Scientist: What surface does this binder cover on its target, a DUF4760 domain-containing protein from Gammaproteobacteria? The binder is a 67-residue miniprotein.

The target sequence is: MDICSWDWGAIATFTGAGVALFISWQWKHQKASEVIANEAKKFIVNLAILQSLQSEIRKIIYESNGYNSANKEIDNFKEIHKLLNDSAIMLGESLKDTAISHYSSTVMAQAIIFEKDIDKYKNGEISLAKIRLIDPNDAKIITDIYIDYALYKKTI

The starting binder is: MTLEEYAEKLKKAKTKEEVYAIGKEFLAEKFADAGGNFSDEQYDLLYEFYKYKDKRFEEIEKEEAEQ

The predicted pose of the binder on its target:
């Protein structure tokens, strides 16, 4: 049977099914990208909050000559750090990008070290000046990577 | 393995994936306890290791960009 004797109804039905499958596939892909974009936005915001809290904690302690231990701000840092870690795990598992994994783990380690140094400072083991900080260059690098996902310039 | 041995292993890494894998190896060896109660010495080691790891990762990125 040649092409001219094909049932146009069957051809239209098959083409319609193909279009429906393509639309469904594109919708699923857009939903996954939306989840990644939202999580990337959370990471960017929470990392900025951590850097702000880090600076505020040191400022409060310094200006009060240690009379104010900044305990509320330290508790907030620990809470935001947990949220950042949740986002980093989800994004790392979803994106499987070595640079993302590297810079994410780097800033997470720096946040842990800051928390540990705060404990050492409170125990009198180190001075305020010895508290190690999140490296702003590393934070900028991972932020710039995630901005591309948050703005849909890059998708999964 | 010592920090110095890890630093040498990082220097020999040729790809970003190798550098990252060495990082996972370091964490598995030095930070295996699921309880999360790590000593001051372990945190100092973490800080120093990540400096070597970050340096090598960035060197490889520069080499790749120049190619």
């Amino acid at each position: 049977m040649d092409i001219c004797s094909w049932d146009w109804g069957a051809i239209a039905t098959f083409t319609g099914a193909g279009v429906a499958l393509f639309i469904s596939w594109q919708w699923k892909h857009q939903k996954a990208s939306e989840v990644i974009a939202n999580e990337a936005k959370k990471f960017i915001v929470n990392l900025a909050i951590l850097q702000s809290l880090q600076s505020e904690i040191r400022k409060i302690i310094y200006e009060s000559n240690g009379y104010n231990s900044a305990n509320k701000e330290i508790d907030n840092f620990k809470e935001i750090h947990k949220l950042l870690n949740d986002s980093a795990i989800m994004l790392g598992e979803s994106l499987k990008d070595t640079a993302i994994s590297h810079y994410s783990s780097t800033v997470m380690a720096q946040a842990i070290i800051f928390e540990k140094d705060i404990d050492k400072y409170k125990n009198g083991e180190i001075s305020l000046a010895k508290i190690r900080l999140i490296d702003p260059n590393d934070a900028k690098i991972i932020t710039d990577i995630y901005i591309d996902y948050a703005l849909y310039k890059k998708t999964i | 393995m010592t920090l110095e041995e890890y630093a040498e292993k990082l220097k020999k890494a040729k790809t970003k994936e190798e550098v990252y894998a060495i990082g996972k190896e370091f964490l598995a060896e030095k930070f295996a306890d699921a309880g999360g109660n790590f000593s001051d010495e372990q945190y100092d080691l973490l800080y120093e290791f990540y400096k070597y790891k970050d340096k090598r990762f960035e060197e490889i990125e520069k080499e790749e960009a120049e190619q």

Colleague: It covers a mostly helical face, running from target Thr98, His102 and Tyr103, past nonpolar Ala109, Ile112 and Ile113, to positively charged Lys116, Lys120 and Arg132. The binder lays its third helix along this face, with some contact from its second. All structures and binding outcomes here are computed predictions, not measurements.

Scientist: Call the best design so far the baseline. What does the binder change p.Phe57Tyr, in the third helix, do?

Colleague: That mutant scores far below the start. Binder Phe57 nestles among target Thr98, Ala99, His102 and Tyr103, and with tyrosine there is no reliable predicted complex. The only addition is a hydroxyl, so I infer that this site accommodates a polar ring tip poorly. Phenylalanine stays.

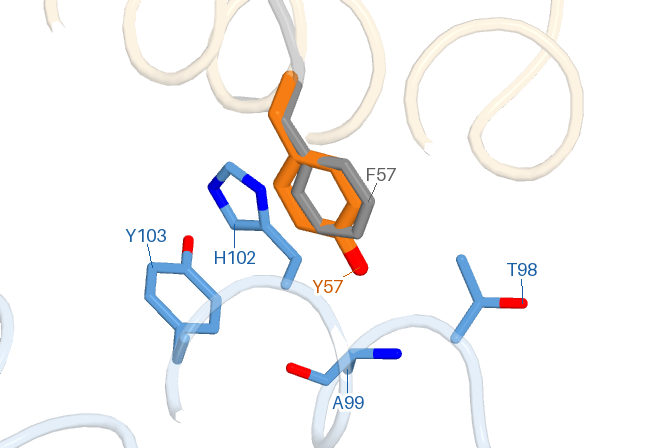
The p.Phe57Tyr change beside target Thr98, Ala99, His102 and Tyr103, with the old side chain gray, the new one orange and target residues blue. Dashes in these pictures mark polar contacts in a single prediction; the text counts only contacts that most of the models share.

Scientist: What about p.Tyr47Trp, on the same helix?

Colleague: It ranks higher and becomes the baseline. Tyrosine lies against target Ile113 and Arg132; tryptophan keeps both contacts and also reaches Gln110. Its larger double ring probably covers more of this surface.

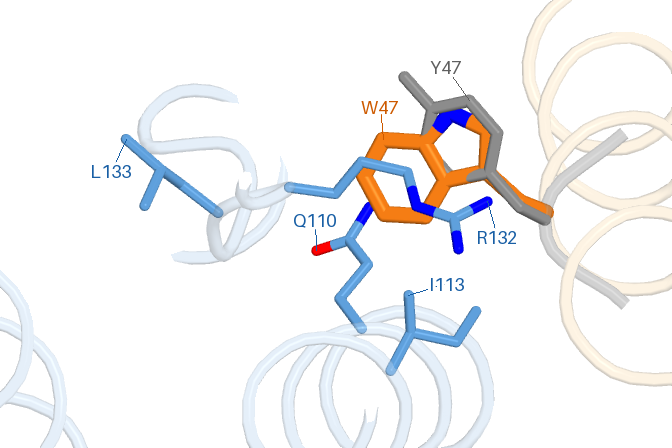
The p.Tyr47Trp change with target Gln110, Ile113, Arg132 and Leu133.

Scientist: And next door, p.Leu46Phe?

Colleague: This mutant is predicted to bind far worse, so leucine remains. Binder Leu46 rests on target Ala109 and Ile113, whereas the phenylalanine version cannot be placed with confidence. Both side chains are hydrophobic, which suggests that the trouble is the ring's bulk or rigidity.

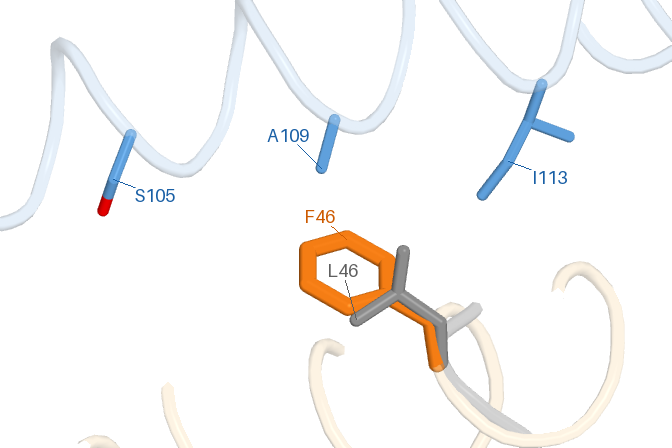
The p.Leu46Phe mutant laid onto the baseline pose, with target Ser105, Ala109 and Ile113.

Scientist: How does p.Glu61Ile fare, toward the end of that helix?

Colleague: It scores about level with the baseline and is not kept. Binder Glu61 both touches target Tyr103 and hydrogen-bonds to it, while isoleucine retains only the packing. The hydrogen bond seems dispensable here, or else nonpolar contact makes up for it.

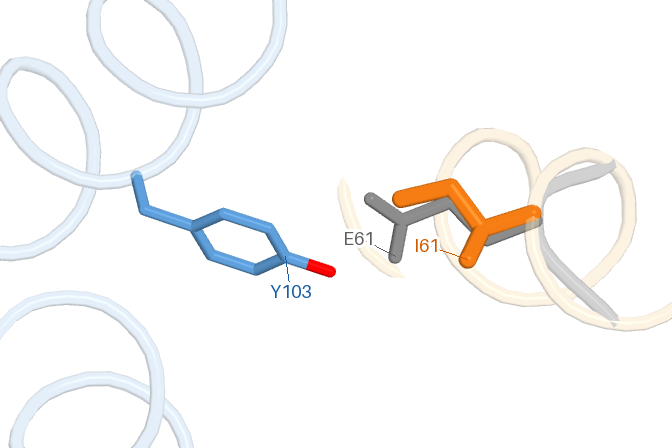
The p.Glu61Ile change near target Tyr103, with the old binder laid onto the new pose.

Scientist: What happens with p.Asp54His, also in the third helix?

Colleague: It ranks far lower and is dropped. Binder Asp54 hydrogen-bonds to target His102, although it sits near the negative charges of target Asp135 and Asp138. Histidine would ease that repulsion, yet no dependable binding arrangement emerges. The aspartate's bond may be worth more than the repulsion costs.

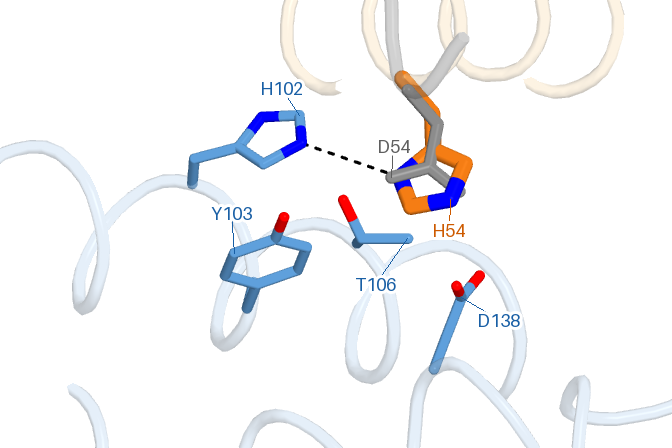
The p.Asp54His change with target His102, Tyr103, Thr106 and Asp138.

Scientist: And p.Asp44Leu, earlier in the helix?

Colleague: Predicted binding is much worse. Binder Asp44 forms salt bridges with target Lys120 and Arg132, which leucine cannot do, and the mutant's placement is uncertain. This positive patch appears to need an acidic partner, so aspartate stays.

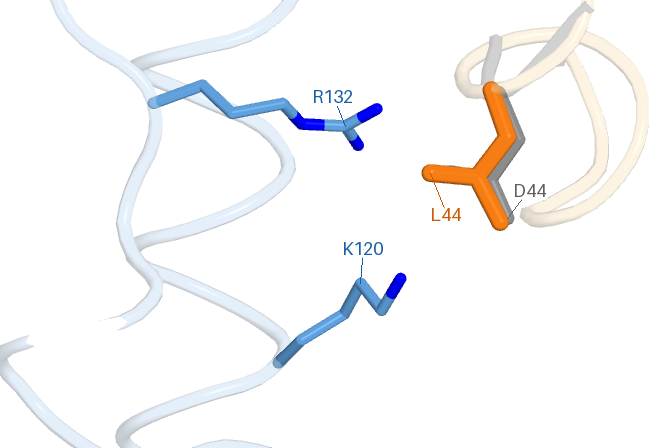
The p.Asp44Leu mutant laid onto the baseline pose, with target Lys120 and Arg132.

Scientist: Suppose three changes on that helix come together, p.Tyr43Lys/p.Trp47Tyr/p.Asp54Asn?

Colleague: The combination scores far below the baseline and is set aside. Beforehand, binder Tyr43 leans on target Ile112 and Lys116, binder Trp47 covers target Gln110, Ile113 and Arg132, and binder Asp54 bonds to target His102. Afterward, there is no trustworthy complex to inspect. A lysine near target Lys116 could be repelled, but the smaller ring and the lost acid could also contribute.

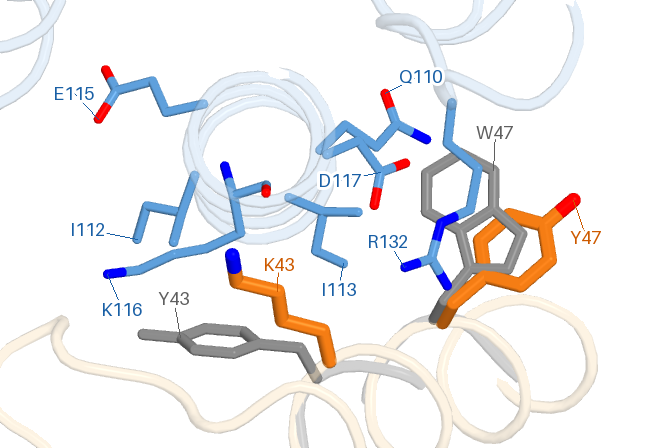
The p.Tyr43Lys/p.Trp47Tyr changes laid onto the baseline pose, with target residues including Gln110, Ile112, Ile113, Lys116 and Arg132.

Scientist: What about p.Asp40Glu/p.Tyr50Phe/p.Glu61Asp, spread along the same helix?

Colleague: That ranks much lower too, and none of it is kept. In the baseline, binder Asp40 touches target Lys120, binder Tyr50 lies over target Ser105, Thr106 and Ala109, and binder Glu61 bonds to target Tyr103. Lengthening one acid, removing a hydroxyl and shortening another acid each look conservative. Together they leave the binder's position unresolved, and the cause cannot be assigned to one change.

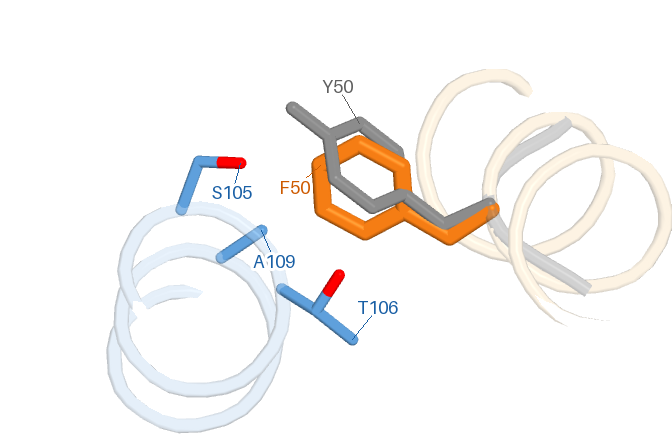
The p.Tyr50Phe change laid onto the baseline pose, with target Ser105, Thr106 and Ala109.

Scientist: How does p.Asp54Ala do alone?

Colleague: It is predicted to bind far worse, so Asp54 remains. Alanine's side chain cannot hydrogen-bond to target His102, and the mutant finds no convincing fit. Since a small replacement fares badly just as the larger histidine does, losing the aspartate's interaction is a likelier explanation than crowding.

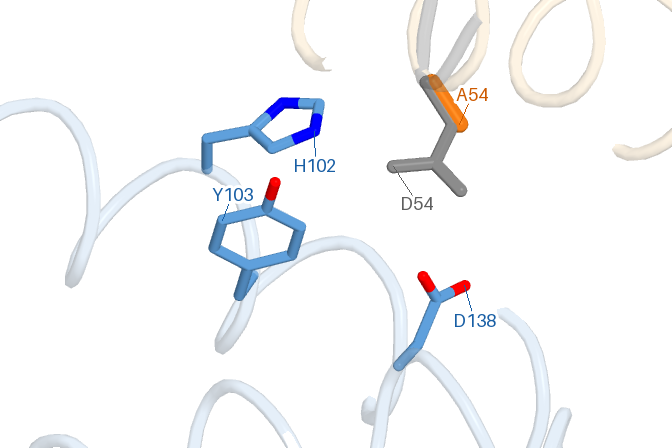
The p.Asp54Ala mutant laid onto the baseline pose, with target His102, Tyr103 and Asp138.

Scientist: Over on the second helix, what does p.Tyr20Leu do?

Colleague: It scores above the baseline and is carried forward with Trp47. Tyrosine contacts target Ser101 and His102, and leucine adds Thr98 to those. Elsewhere, binder Asp54 gains packing against target His102, while binder Glu17 loses its hydrogen bond to target Thr98. The smaller side chain may let this end of the interface settle more snugly.

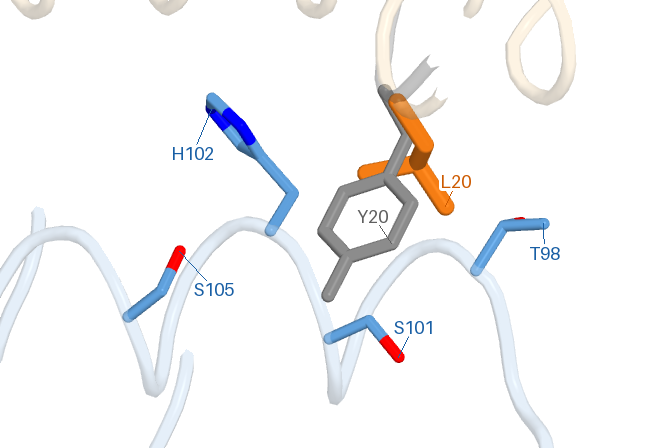
The p.Tyr20Leu change with target Thr98, Ser101, His102 and Ser105.

Scientist: And p.Ala7Ser/p.Ser39Thr/p.Glu58Lys?

Colleague: This mutant ranks higher, and all three changes enter the baseline. On the third helix, binder Glu58 sits near target Asp138, acid facing acid. Lysine turns that into a salt bridge and also lies against target Tyr103, though binder Tyr43 loses a contact with target Ile113. Binder positions 7, in the first helix, and 39, in a loop, make no lasting target contact before or after. The charge reversal is a plausible explanation, but no mutant isolates it.

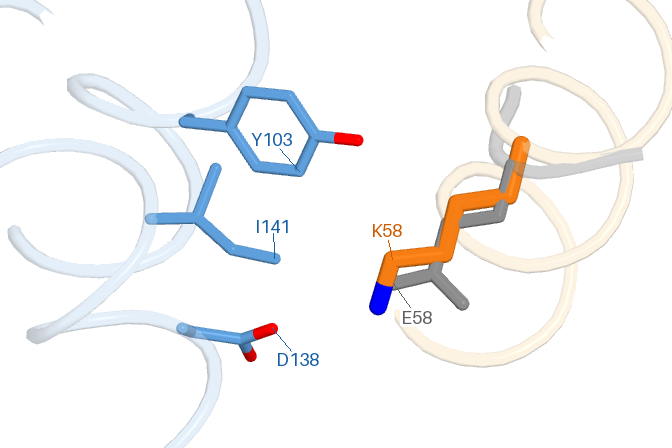
The p.Glu58Lys change with target Tyr103, Asp138 and Ile141.

Scientist: What comes of p.Leu46Met?

Colleague: The ranking is essentially unchanged, and leucine is retained. Methionine meets the same target residues, Ala109 and Ile113. A flexible nonpolar chain of similar size apparently fills that space about as well.

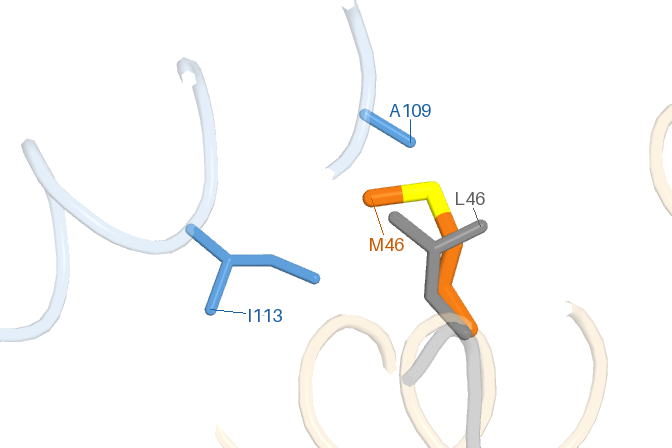
The p.Leu46Met change with target Ala109 and Ile113.

Scientist: And p.Leu46Phe on the present baseline?

Colleague: Again it scores far below, and is dropped. Leucine's packing against target Ala109 and Ile113 gives way to a complex that cannot be reliably modelled. Taken with methionine, this suggests a limit on size or shape that the intervening changes do not relax.

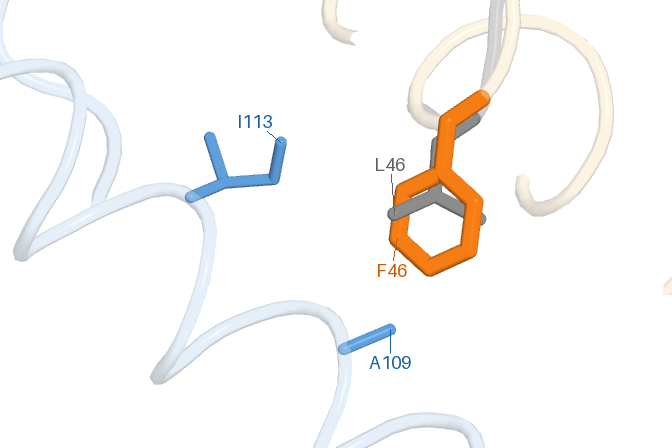
The p.Leu46Phe change with target Ala109 and Ile113.

Scientist: What does p.Asp40Glu do by itself?

Colleague: It is predicted to bind worse, so aspartate stays. Binder Asp40 makes a salt bridge with target Lys116 and touches Lys120. Glutamate touches both lysines but loses the bridge, while remaining near the like charge of target Glu125. The extra carbon probably puts the charge out of position.

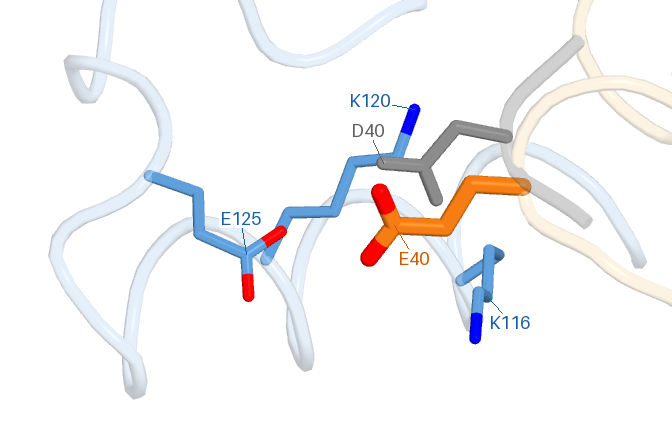
The p.Asp40Glu change with target Lys116, Lys120 and Glu125.

Scientist: How about p.Glu29Asp/p.Phe57Tyr/p.Glu61Ile?

Colleague: It ranks far lower, leaving the baseline as it is. Binder Tyr57 still lies against target His102 and Tyr103, but trades phenylalanine's packing with Thr98 and Ala99 for hydrogen bonds to Thr98 and the Ala99 backbone. Binder Ile61 loses steady contact with target Tyr103, and position 29, in the binder's second helix, has no consistent contact either way. Tyrosine is the main suspect, given its earlier result alone, although the others may contribute. New hydrogen bonds need not repay lost packing.

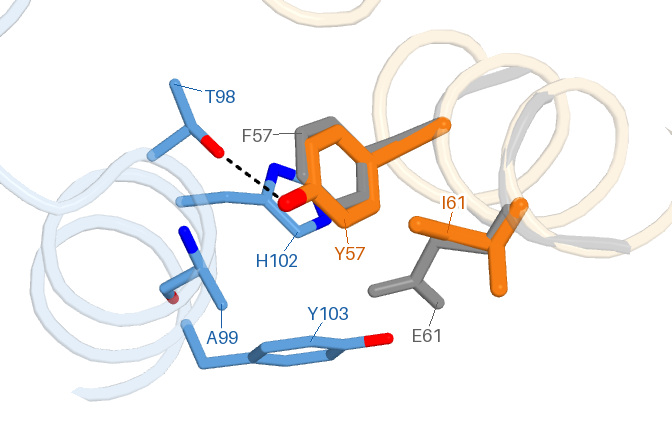
The p.Phe57Tyr/p.Glu61Ile changes near target Thr98, Ala99, His102 and Tyr103, with the old binder laid onto the new pose.

Scientist: What if the only change is p.Trp47Tyr?

Colleague: That scores below the baseline, so tryptophan is kept. Tyrosine holds on to target Ile113 and Arg132 but no longer reaches Gln110. This mirrors the forward change and supports the idea that the broader ring matters.

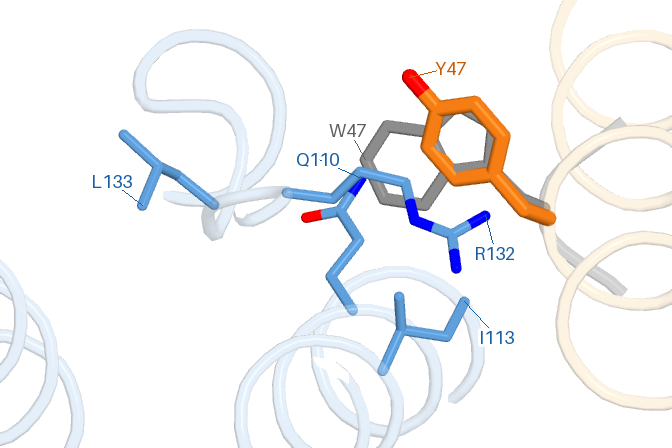
The p.Trp47Tyr change with target Gln110, Ile113, Arg132 and Leu133.

Scientist: And p.Tyr50Phe/p.Phe57Leu/p.Glu61Gln?

Colleague: Modelled binding is far worse, and the set is rejected. It removes binder Tyr50's hydroxyl, the Phe57 ring and Glu61's charge. Those residues cover the target from Thr98 to Ala109 in the baseline, but the mutant has no well-defined placement, so contacts cannot tell us which loss matters.

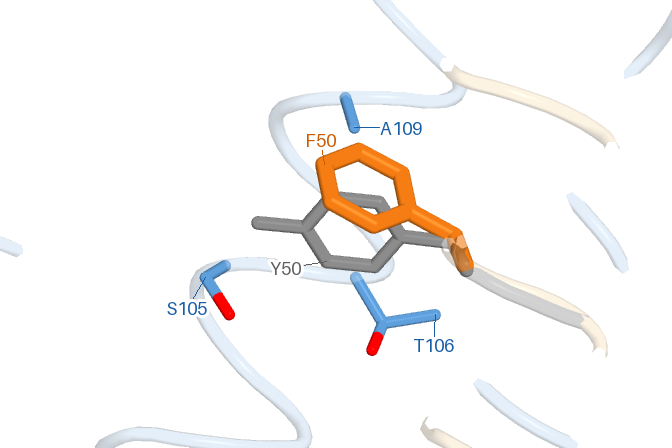
The p.Tyr50Phe change laid onto the baseline pose, with target Ser105, Thr106 and Ala109.

Scientist: What is the result of p.Lys16Ile/p.Tyr43Trp/p.Glu61Gln?

Colleague: It ranks much lower and is not adopted. On the binder's second helix, Ile16 touches target Thr98 as lysine does. Binder Trp43 adds target Ile113 to Ile112 and Lys116, while binder Gln61 only grazes target Tyr103, without the hydrogen bond. Contacts also vanish elsewhere: binder Glu17 with target Thr98, binder Leu20 with target Ser101, and binder Asp40's salt bridge with target Lys116. The binder may shift as a whole, though no single change can be blamed.

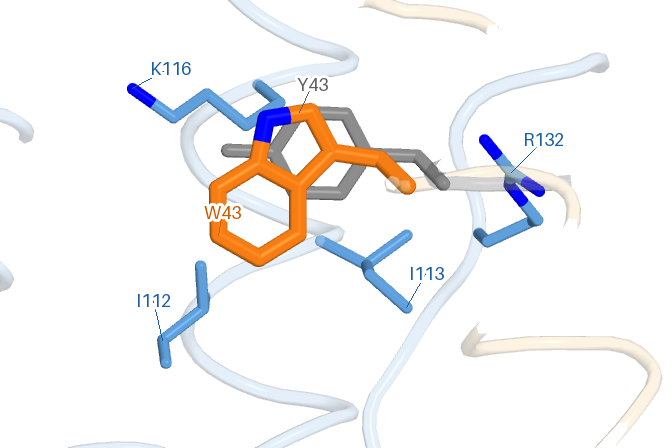
The p.Tyr43Trp change with target Ile112, Ile113, Lys116 and Arg132.

Scientist: Which design comes out best overall?

Colleague: The one carrying p.Ala7Ser/p.Tyr20Leu/p.Ser39Thr/p.Tyr47Trp/p.Glu58Lys. It scores far above the start, and its interface is predicted with confidence.

Its sequence is: MTLEEYSEKLKKAKTKEEVLAIGKEFLAEKFADAGGNFTDEQYDLLWEFYKYKDKRFKEIEKEEAEQ

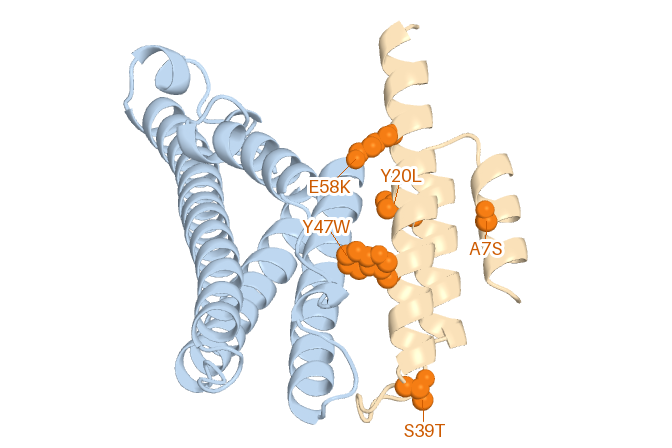
The whole final complex, with the target pale blue, the binder pale orange and side chains that differ from the start as orange spheres.

Scientist: So what does this target want from a binder?

Colleague: The predictions favor a helix with carefully sized packing residues: tryptophan at binder position 47 over target Gln110, Ile113 and Arg132, leucine or methionine at 46 against target Ala109 and Ile113, and phenylalanine at 57 beside target His102 and Tyr103. Leucine at 20 supports them from the second helix. Binder Tyr43 and Tyr50 are prudent to keep, although they change only in combinations.

Around that core, the predictions favor binder Asp40 and Asp44 facing the target's positive patch, Asp54 bonding to target His102, and probably Lys58 opposite target Asp138. Binder position 61 tolerates isoleucine as a lone change. The choices to avoid are phenylalanine at 46, tyrosine at 57, a longer acid at 40, and giving up the aspartate at 44 or 54.